A binder for this site on a bacterial acyl-CoA thioesterase had to cover hydrophobic side chains carried mostly on loops, with lysines and glutamates lying among them. The chemical problem was to shield the nonpolar groups from water while leaving their charged neighbours solvated or paired. All structures and outcomes described here were computed, and none was tested in the laboratory.

The target sequence was: MGSCIMAKKQPIQTCRITLQVPFHDLDPMQVVWHGNYYKYFDLARFELFHQSGIELYGLYKKTGLLLPITRTNCKHIASLSYGDEFTCTASLIEAHIKIVIDFEIRRIADNILCATARGEQVAVQMPEKELLLEIPEYIRHALDGTV

The starting design, a helical minibinder of 87 residues, was: GMSRAEIVRIYAEHLPDGVLVDMVYASSTRQLRRMMDEDPDATREEAELYEEALALAGADSEEEREAFLRVLRELARVLEERERRRQ

The two are predicted to dock like this:
């Protein structure tokens, strides 16, 4: 239920990954502990950057640029259990002053929406710890999906 | 390209999110001081707003952060007005 977002804006780029719930992600109630959803979002986010030619660790090593997450909102709608296969879809909404990515998790067996989220990231130049006013142009161009 | 007013407005946008507040203060402080030092046409009003913002940067209380935001917004407004008059 993304009603509070009312996201009509078409994503600039979308990436979808498929995952399976491992035993170690469960809480005592035998469902995925809510904190592990952020791990799934991270995996989809990294792949979104990777498909754009941006390997985040390599980017930091070469340039000192970090794209730290500054806000994440998550709505938990339905649970995931051991062995469930699910998709996590990352949709890039904007990449100007900050990067905004929407996430959606769906259980594959029945296509039920399990979680939605929105993450925001800014650009920080290391070692200075300088908050950049805009996402660097070379990052924005790569994420725009053009080659 | 960004104007001084645009730069100030971006810092004002980041601060209310509560995001990396120490970095916002540190980065804005460096940039505000640079802009003040490099602006040959800065008015007395602008200089006072720059100094007020610099004095408030790094404050811990919510009230002081709101004051910083108000000063940044006023500074952006004044810089934008000057830019508009020169065009």
């Amino acid at each position: 239920m993304g009603s509070c977002i009312m996201a009509k804006k078409q994503p600039i780029q979308t990436c979808r990954i498929t995952l399976q719930v491992p035993f170690h992600d469960l809480d005592p109630m035998q469902v995925v502990w809510h904190g592990n959803y952020y791990k799934y979002f991270d995996l989809a986010r990294f792949e979104l950057f990777h498909q754009s030619g941006i390997e985040l660790y390599g980017l930091y090593k070469k340039t000192g640029l970090l794209l730290p997450i500054t806000r994440t909102n998550c709505k938990h709608i339905a649970s995931l259990s051991y062995g469930d296969e699910f998709t996590c879809t990352a949709s890039l909404i904007e990449a100007h002053i900050k990067i905004v990515i929407d996430f959606e998790i769906r259980r594959i067996a029945d296509n039920i929406l399990c979680a939605t989220a929105r993450g925001e990231q800014v650009a920080v130049q290391m070692p200075e710890k300088e908050l950049l006013l805009e996402i660097p142009e070379y990052i924005r161009h790569a994420l725009d999906g053009t080659v | 390209g960004m104007s001084r007013a645009e730069i100030v407005r971006i810092y004002a946008e980041h601060l209310p999110d509560g995001v990396l507040v120490d970095m916002v203060y540190a980065s804005s402080t460096r940039q505000l001081r640079r802009m003040m030092d490099e602006d040959p046409d800065a008015t007395r009003e602008e200089a006072e707003l720059y100094e007020e913002a610099l004095a408030l940067a790094g404050a811990d209380s919510e009230e002081e952060r709101e004051a910083f935001l108000r000063v940044l917004r006023e500074l952006a407004r004044v810089l934008e007005e000057r830019e508009r008059r020169r065009q």

The binder's first helix and the loop before it lay against target I97, L131 and L133, while its second helix met target V124 and K129 to L131. Each variant was compared with the baseline, the best design up to that point. All changes refer to binder residues.

The first variant was I10L+H14Y+E64A+V71I. In the first helix, I10 had packed against target I97 and L133, and H14 against target L131; E64 and V71, in the fourth helix, had no lasting contact. The combination was predicted to improve binding and became the baseline. L10 kept the same partners, Y14 reached target V122 as well as L131, and binder D17 lost both a salt bridge to target K98 and an unfavourable approach to target E120. The larger ring may have covered the nonpolar patch better, although no single change could be credited.

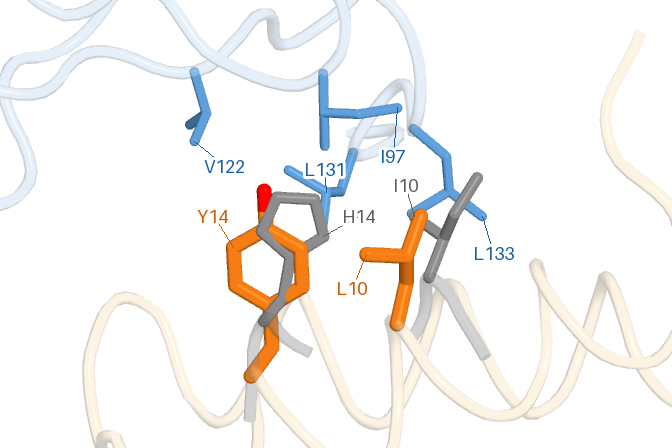
H14Y and I10L beside target I97, V122, L131 and L133, with old side chains in gray, new ones in orange and target residues in blue. In every panel, a dashed line is a polar contact in that particular model; the description keeps to bonds found in a majority of the models.

I7L altered a first-helix residue that rested on target L133. It was predicted to impair binding and was dropped. The model could not place the variant reliably, so no contacts explained why moving a methyl branch mattered.

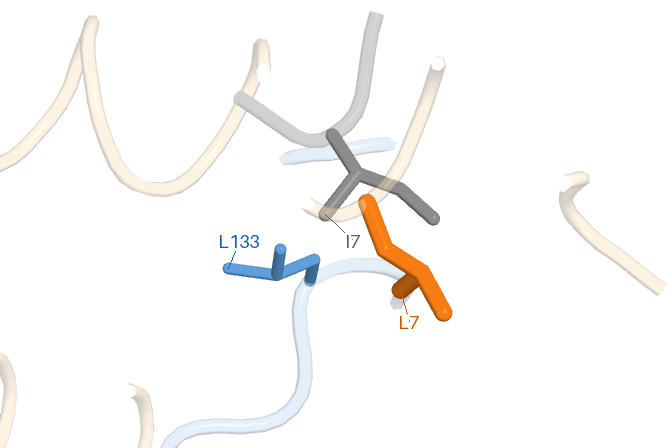
I7L next to target L133.

In the N-terminal loop, M2L replaced a methionine lying against target L133 and E134. The prediction was for improved binding, and the change was carried forward. Leucine touched the same residues, so any advantage may have come from a less flexible side chain filling the same space.

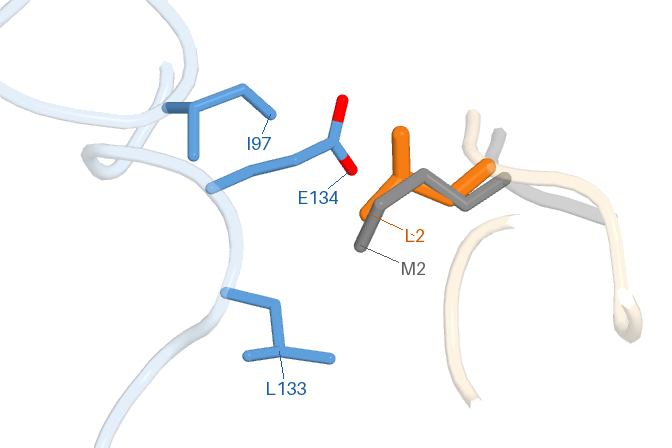
M2L with target I97, L133 and E134.

Y11N+L20I changed a first-helix tyrosine packed against target L133 and a loop leucine that grazed target T70, V122 and V124. Predicted binding was severely impaired, and the baseline stood. No dependable binding mode emerged. Exchanging an aromatic ring for a small amide could have uncovered the target leucine, but the altered branching at position 20 might also have contributed.

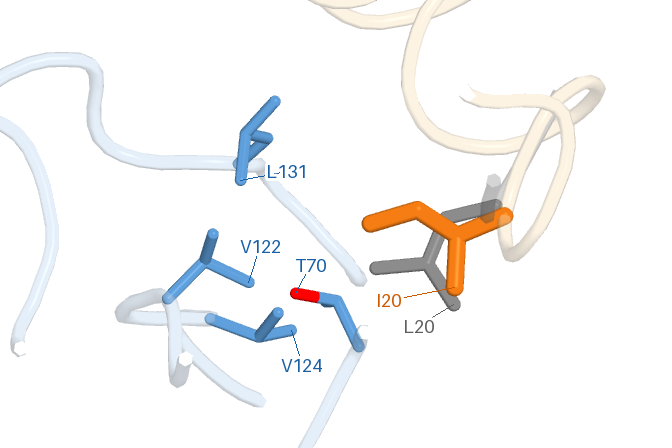
L20I near target T70, V122, V124 and L131.

R86Q removed a charge from the end of the fourth helix, where arginine had no persistent target partner. Predicted binding was essentially unchanged, and the variant was not kept. The glutamine likewise stayed clear of the interface.

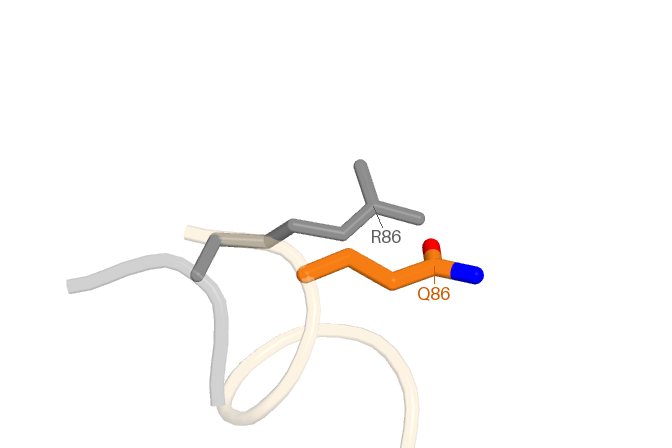
R86Q, with no target residue close enough to draw.

L2E+L20Q put polar groups in place of two loop leucines, the first lying on target L133 and E134, the second brushing target T70, V122 and V124. The pair was predicted to impair binding greatly and was discarded. Its placement on the target was uncertain. Lost nonpolar cover and a carboxylate near target E134 were plausible, but inseparable, causes.

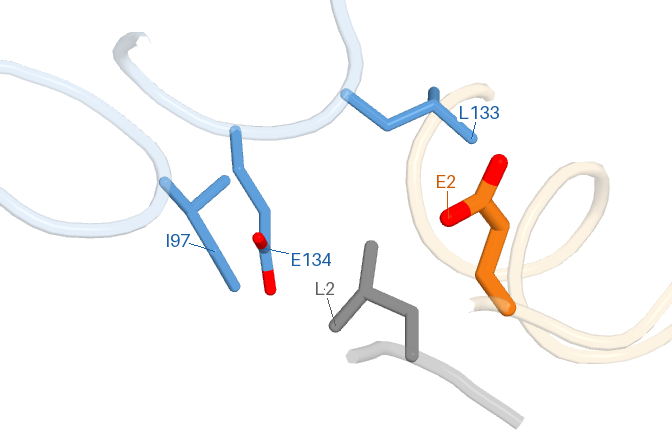
L2E with target I97, L133 and E134.

V21P+M23I lay early in the second helix, where V21 had no steady contact and M23 packed against target V124, K129 and L131. This variant became the baseline, having been predicted to improve binding. I23 kept K129 and L131 but left V124, and binder R30 gained a hydrogen bond to the backbone of target K129. Proline made no contact, yet it often suits the start of a helix and may have steadied this one. Either change could have been responsible.

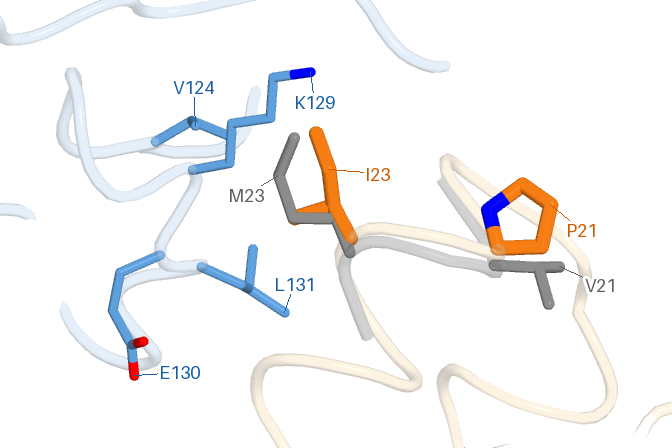
M23I and V21P with target V124, K129, E130 and L131.

L20W enlarged the loop leucine, which then lightly touched target P68, T70, V122 and V124. The model predicted impaired binding, so leucine stayed. Tryptophan packed against P68 alone, suggesting that the indole fitted poorly where leucine had sat among several residues.

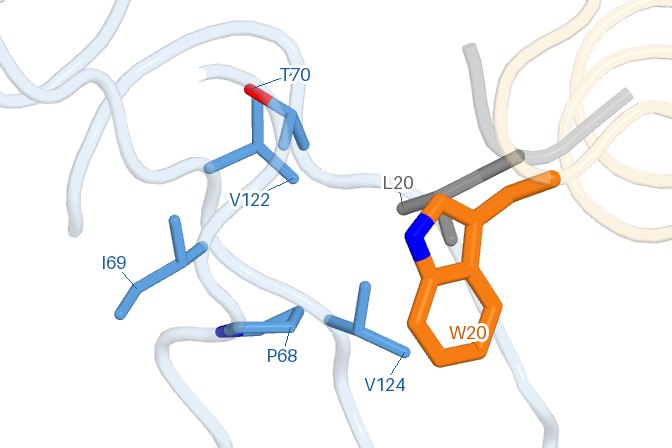
L20W beside target P68, I69, T70, V122 and V124.

I7R introduced a charge where isoleucine met target L133. It made no appreciable difference to predicted binding and was not adopted. Arginine still packed against L133, presumably through its aliphatic stem. Since leucine had fared worse here, hydrophobicity alone could not account for this position's preferences.

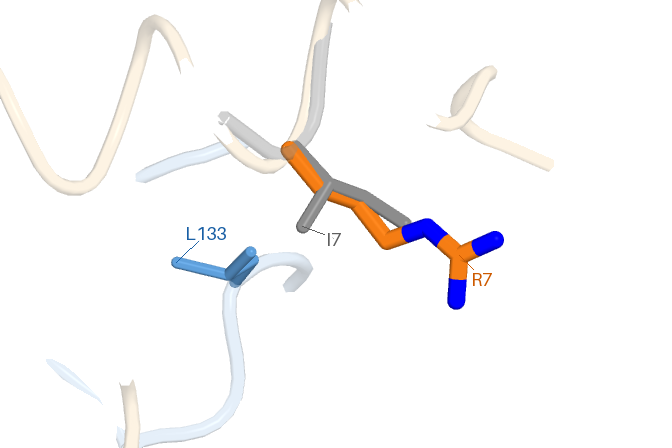
I7R next to target L133.

P16A replaced a proline late in the first helix that had no regular contact with the target. Binding was predicted to improve, and alanine entered the baseline. It made no contact either, but binder Y11 now packed against target L131 as well as L133. Restoring a backbone amide hydrogen may have let the helix settle differently.

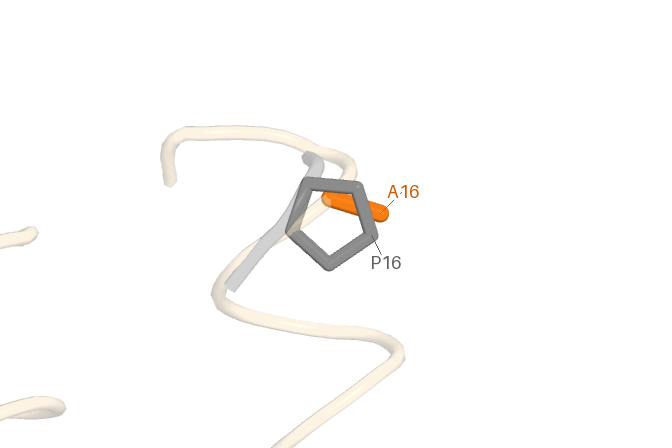
P16A, with no target residue within drawing range.

I23Y+S27P involved two second-helix residues: I23 packed against target K129 and L131, while S27 touched L131 and hydrogen-bonded to its backbone. The variant was predicted to impair binding sharply and was set aside. It could not be positioned with confidence. Proline lacks the serine hydroxyl and tends to distort a helix from within, and tyrosine may also have crowded the target loop.

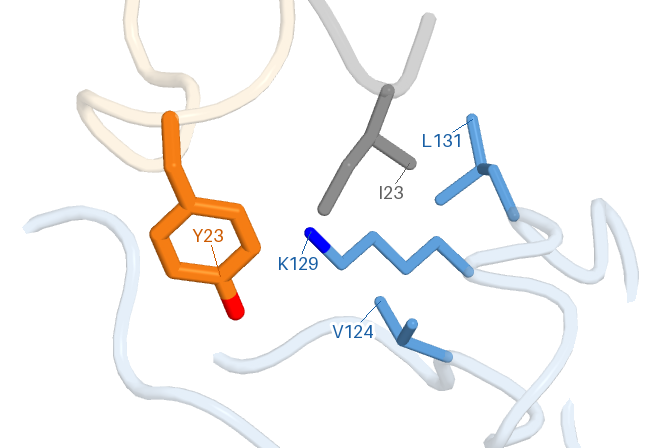
I23Y, laid onto the earlier design's pose, with target V124, K129 and L131.

Y11W exchanged the ring resting on target L131 and L133 for a larger one. Predicted binding stayed much the same, and tyrosine was retained. Tryptophan met both leucines too, which suggested that either aromatic face sufficed.

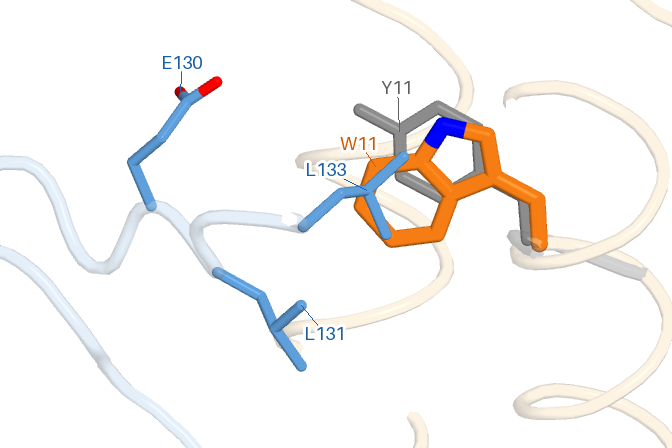
Y11W with target E130, L131 and L133.

S28A removed a hydroxyl from a second-helix residue without a steady partner on the target. No real change in binding was predicted, and the baseline remained. Alanine also lay outside the interface, and its greater helix propensity brought no evident benefit.

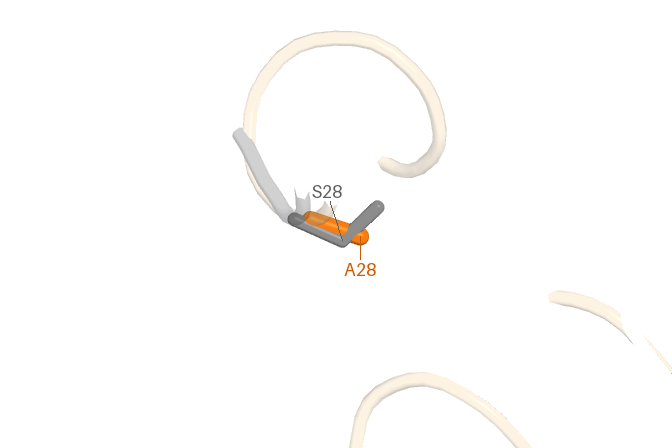
S28A, with no target residue near enough to show.

V78A shortened a fourth-helix side chain that made no lasting target contact. This left predicted binding about level and was not taken forward. The alanine formed no contact of its own.

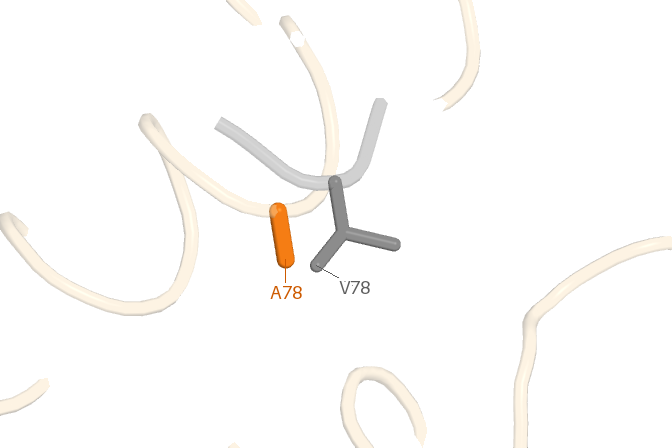
V78A, with no target residue close enough to appear.

L2R+L20S replaced one leucine now packed against target I97, L133 and E134, and another packed against target T70. A large impairment of binding was predicted, and both leucines were kept. No reliable complex was obtained. Opposite charges at position 2 had now fared similarly, pointing more to lost hydrophobic packing than to repulsion, though each had been accompanied by a polar residue at position 20.

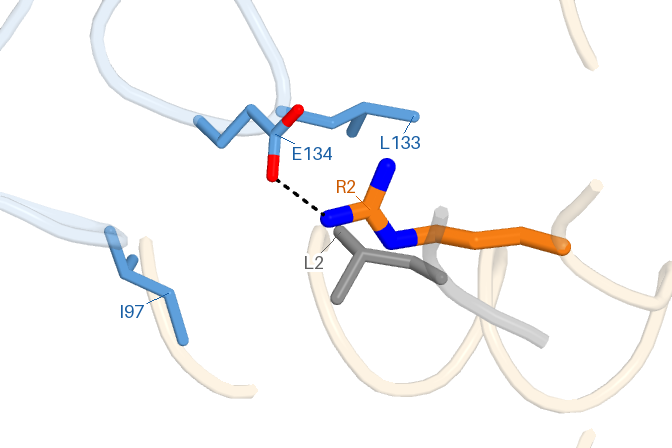
L2R with target I97, L133 and E134.

D17E lengthened an acidic side chain in the first helix that no longer had a steady target partner. The variant was predicted to bind about as well as the baseline, which stayed in place. Glutamate just reached target R71, and binder V24 gained packing against target L131, but neither contact yielded a discernible advantage.

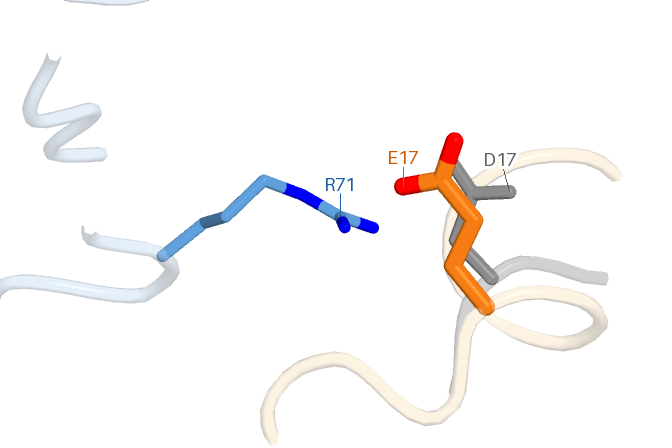
D17E near target R71.

G1T+Y14Q+L20M+R30G spanned the interface. G1 had skimmed target E134, Y14 had covered target V122, L131 and L133, L20 had rested on target T70, and R30 had formed a salt bridge with target E130. Together the changes were predicted to impair binding severely, and they were rejected. The variant's position on the target was unresolved. Removing both the ring and the ion pair was a likely cause, although the individual effects were unknown.

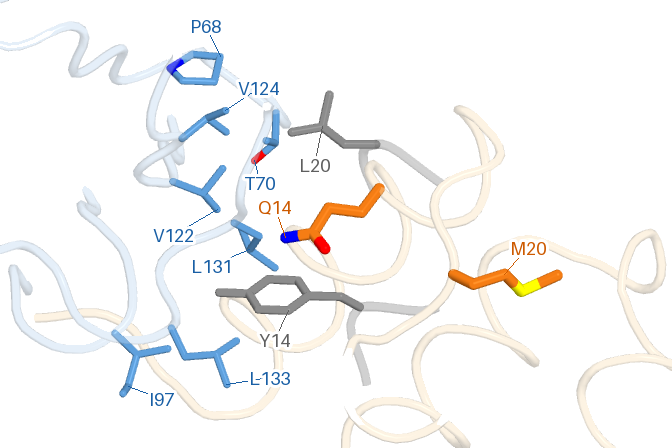
Y14Q and L20M, laid onto the earlier design's pose, with target P68, T70, I97, V122, V124, L131 and L133.

The best design overall was therefore the baseline established by P16A, carrying M2L+I10L+H14Y+P16A+V21P+M23I+E64A+V71I. It was predicted to bind far better than the starting design, with a confidently modelled interface.

Its sequence was: GLSRAEIVRLYAEYLADGVLPDIVYASSTRQLRRMMDEDPDATREEAELYEEALALAGADSEEAREAFLRILRELARVLEERERRRQ

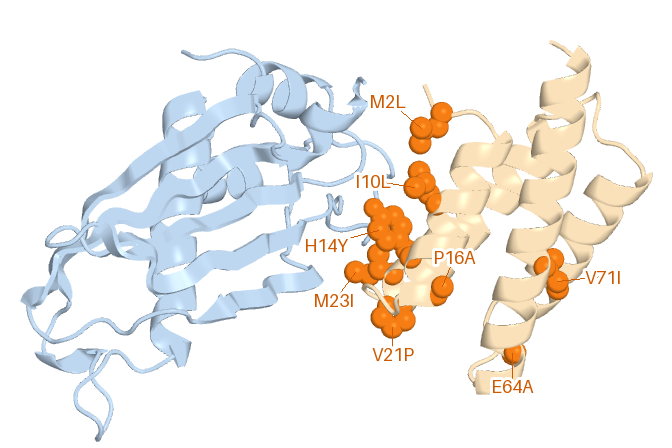
The final complex, with the target in pale blue, the binder in pale orange and side chains that differ from the start as orange spheres.

The predictions favoured a binder that enclosed target L131 and L133 in nonpolar side chains. Binder L2 and L10 bridged target L133 and I97, I7 added cover on L133, and aromatic rings at positions 11 and 14 spanned both leucines, with tyrosine or tryptophan serving at 11. Binder V19 and L20 rested on target T70, and I23 on target K129 and L131. Polar anchoring came from binder S27, hydrogen-bonded to the target L131 backbone, and R30, paired with target E130. Away from the contacts, alanine was preferred to proline at position 16.

The predictions argued against leucine at position 7 and tryptophan at 20. On the weaker evidence of combined changes, they also disfavoured charges at 2, polar residues at 20, amides in place of the rings at 11 and 14, tyrosine at 23 with proline at 27, and loss of the arginine at 30.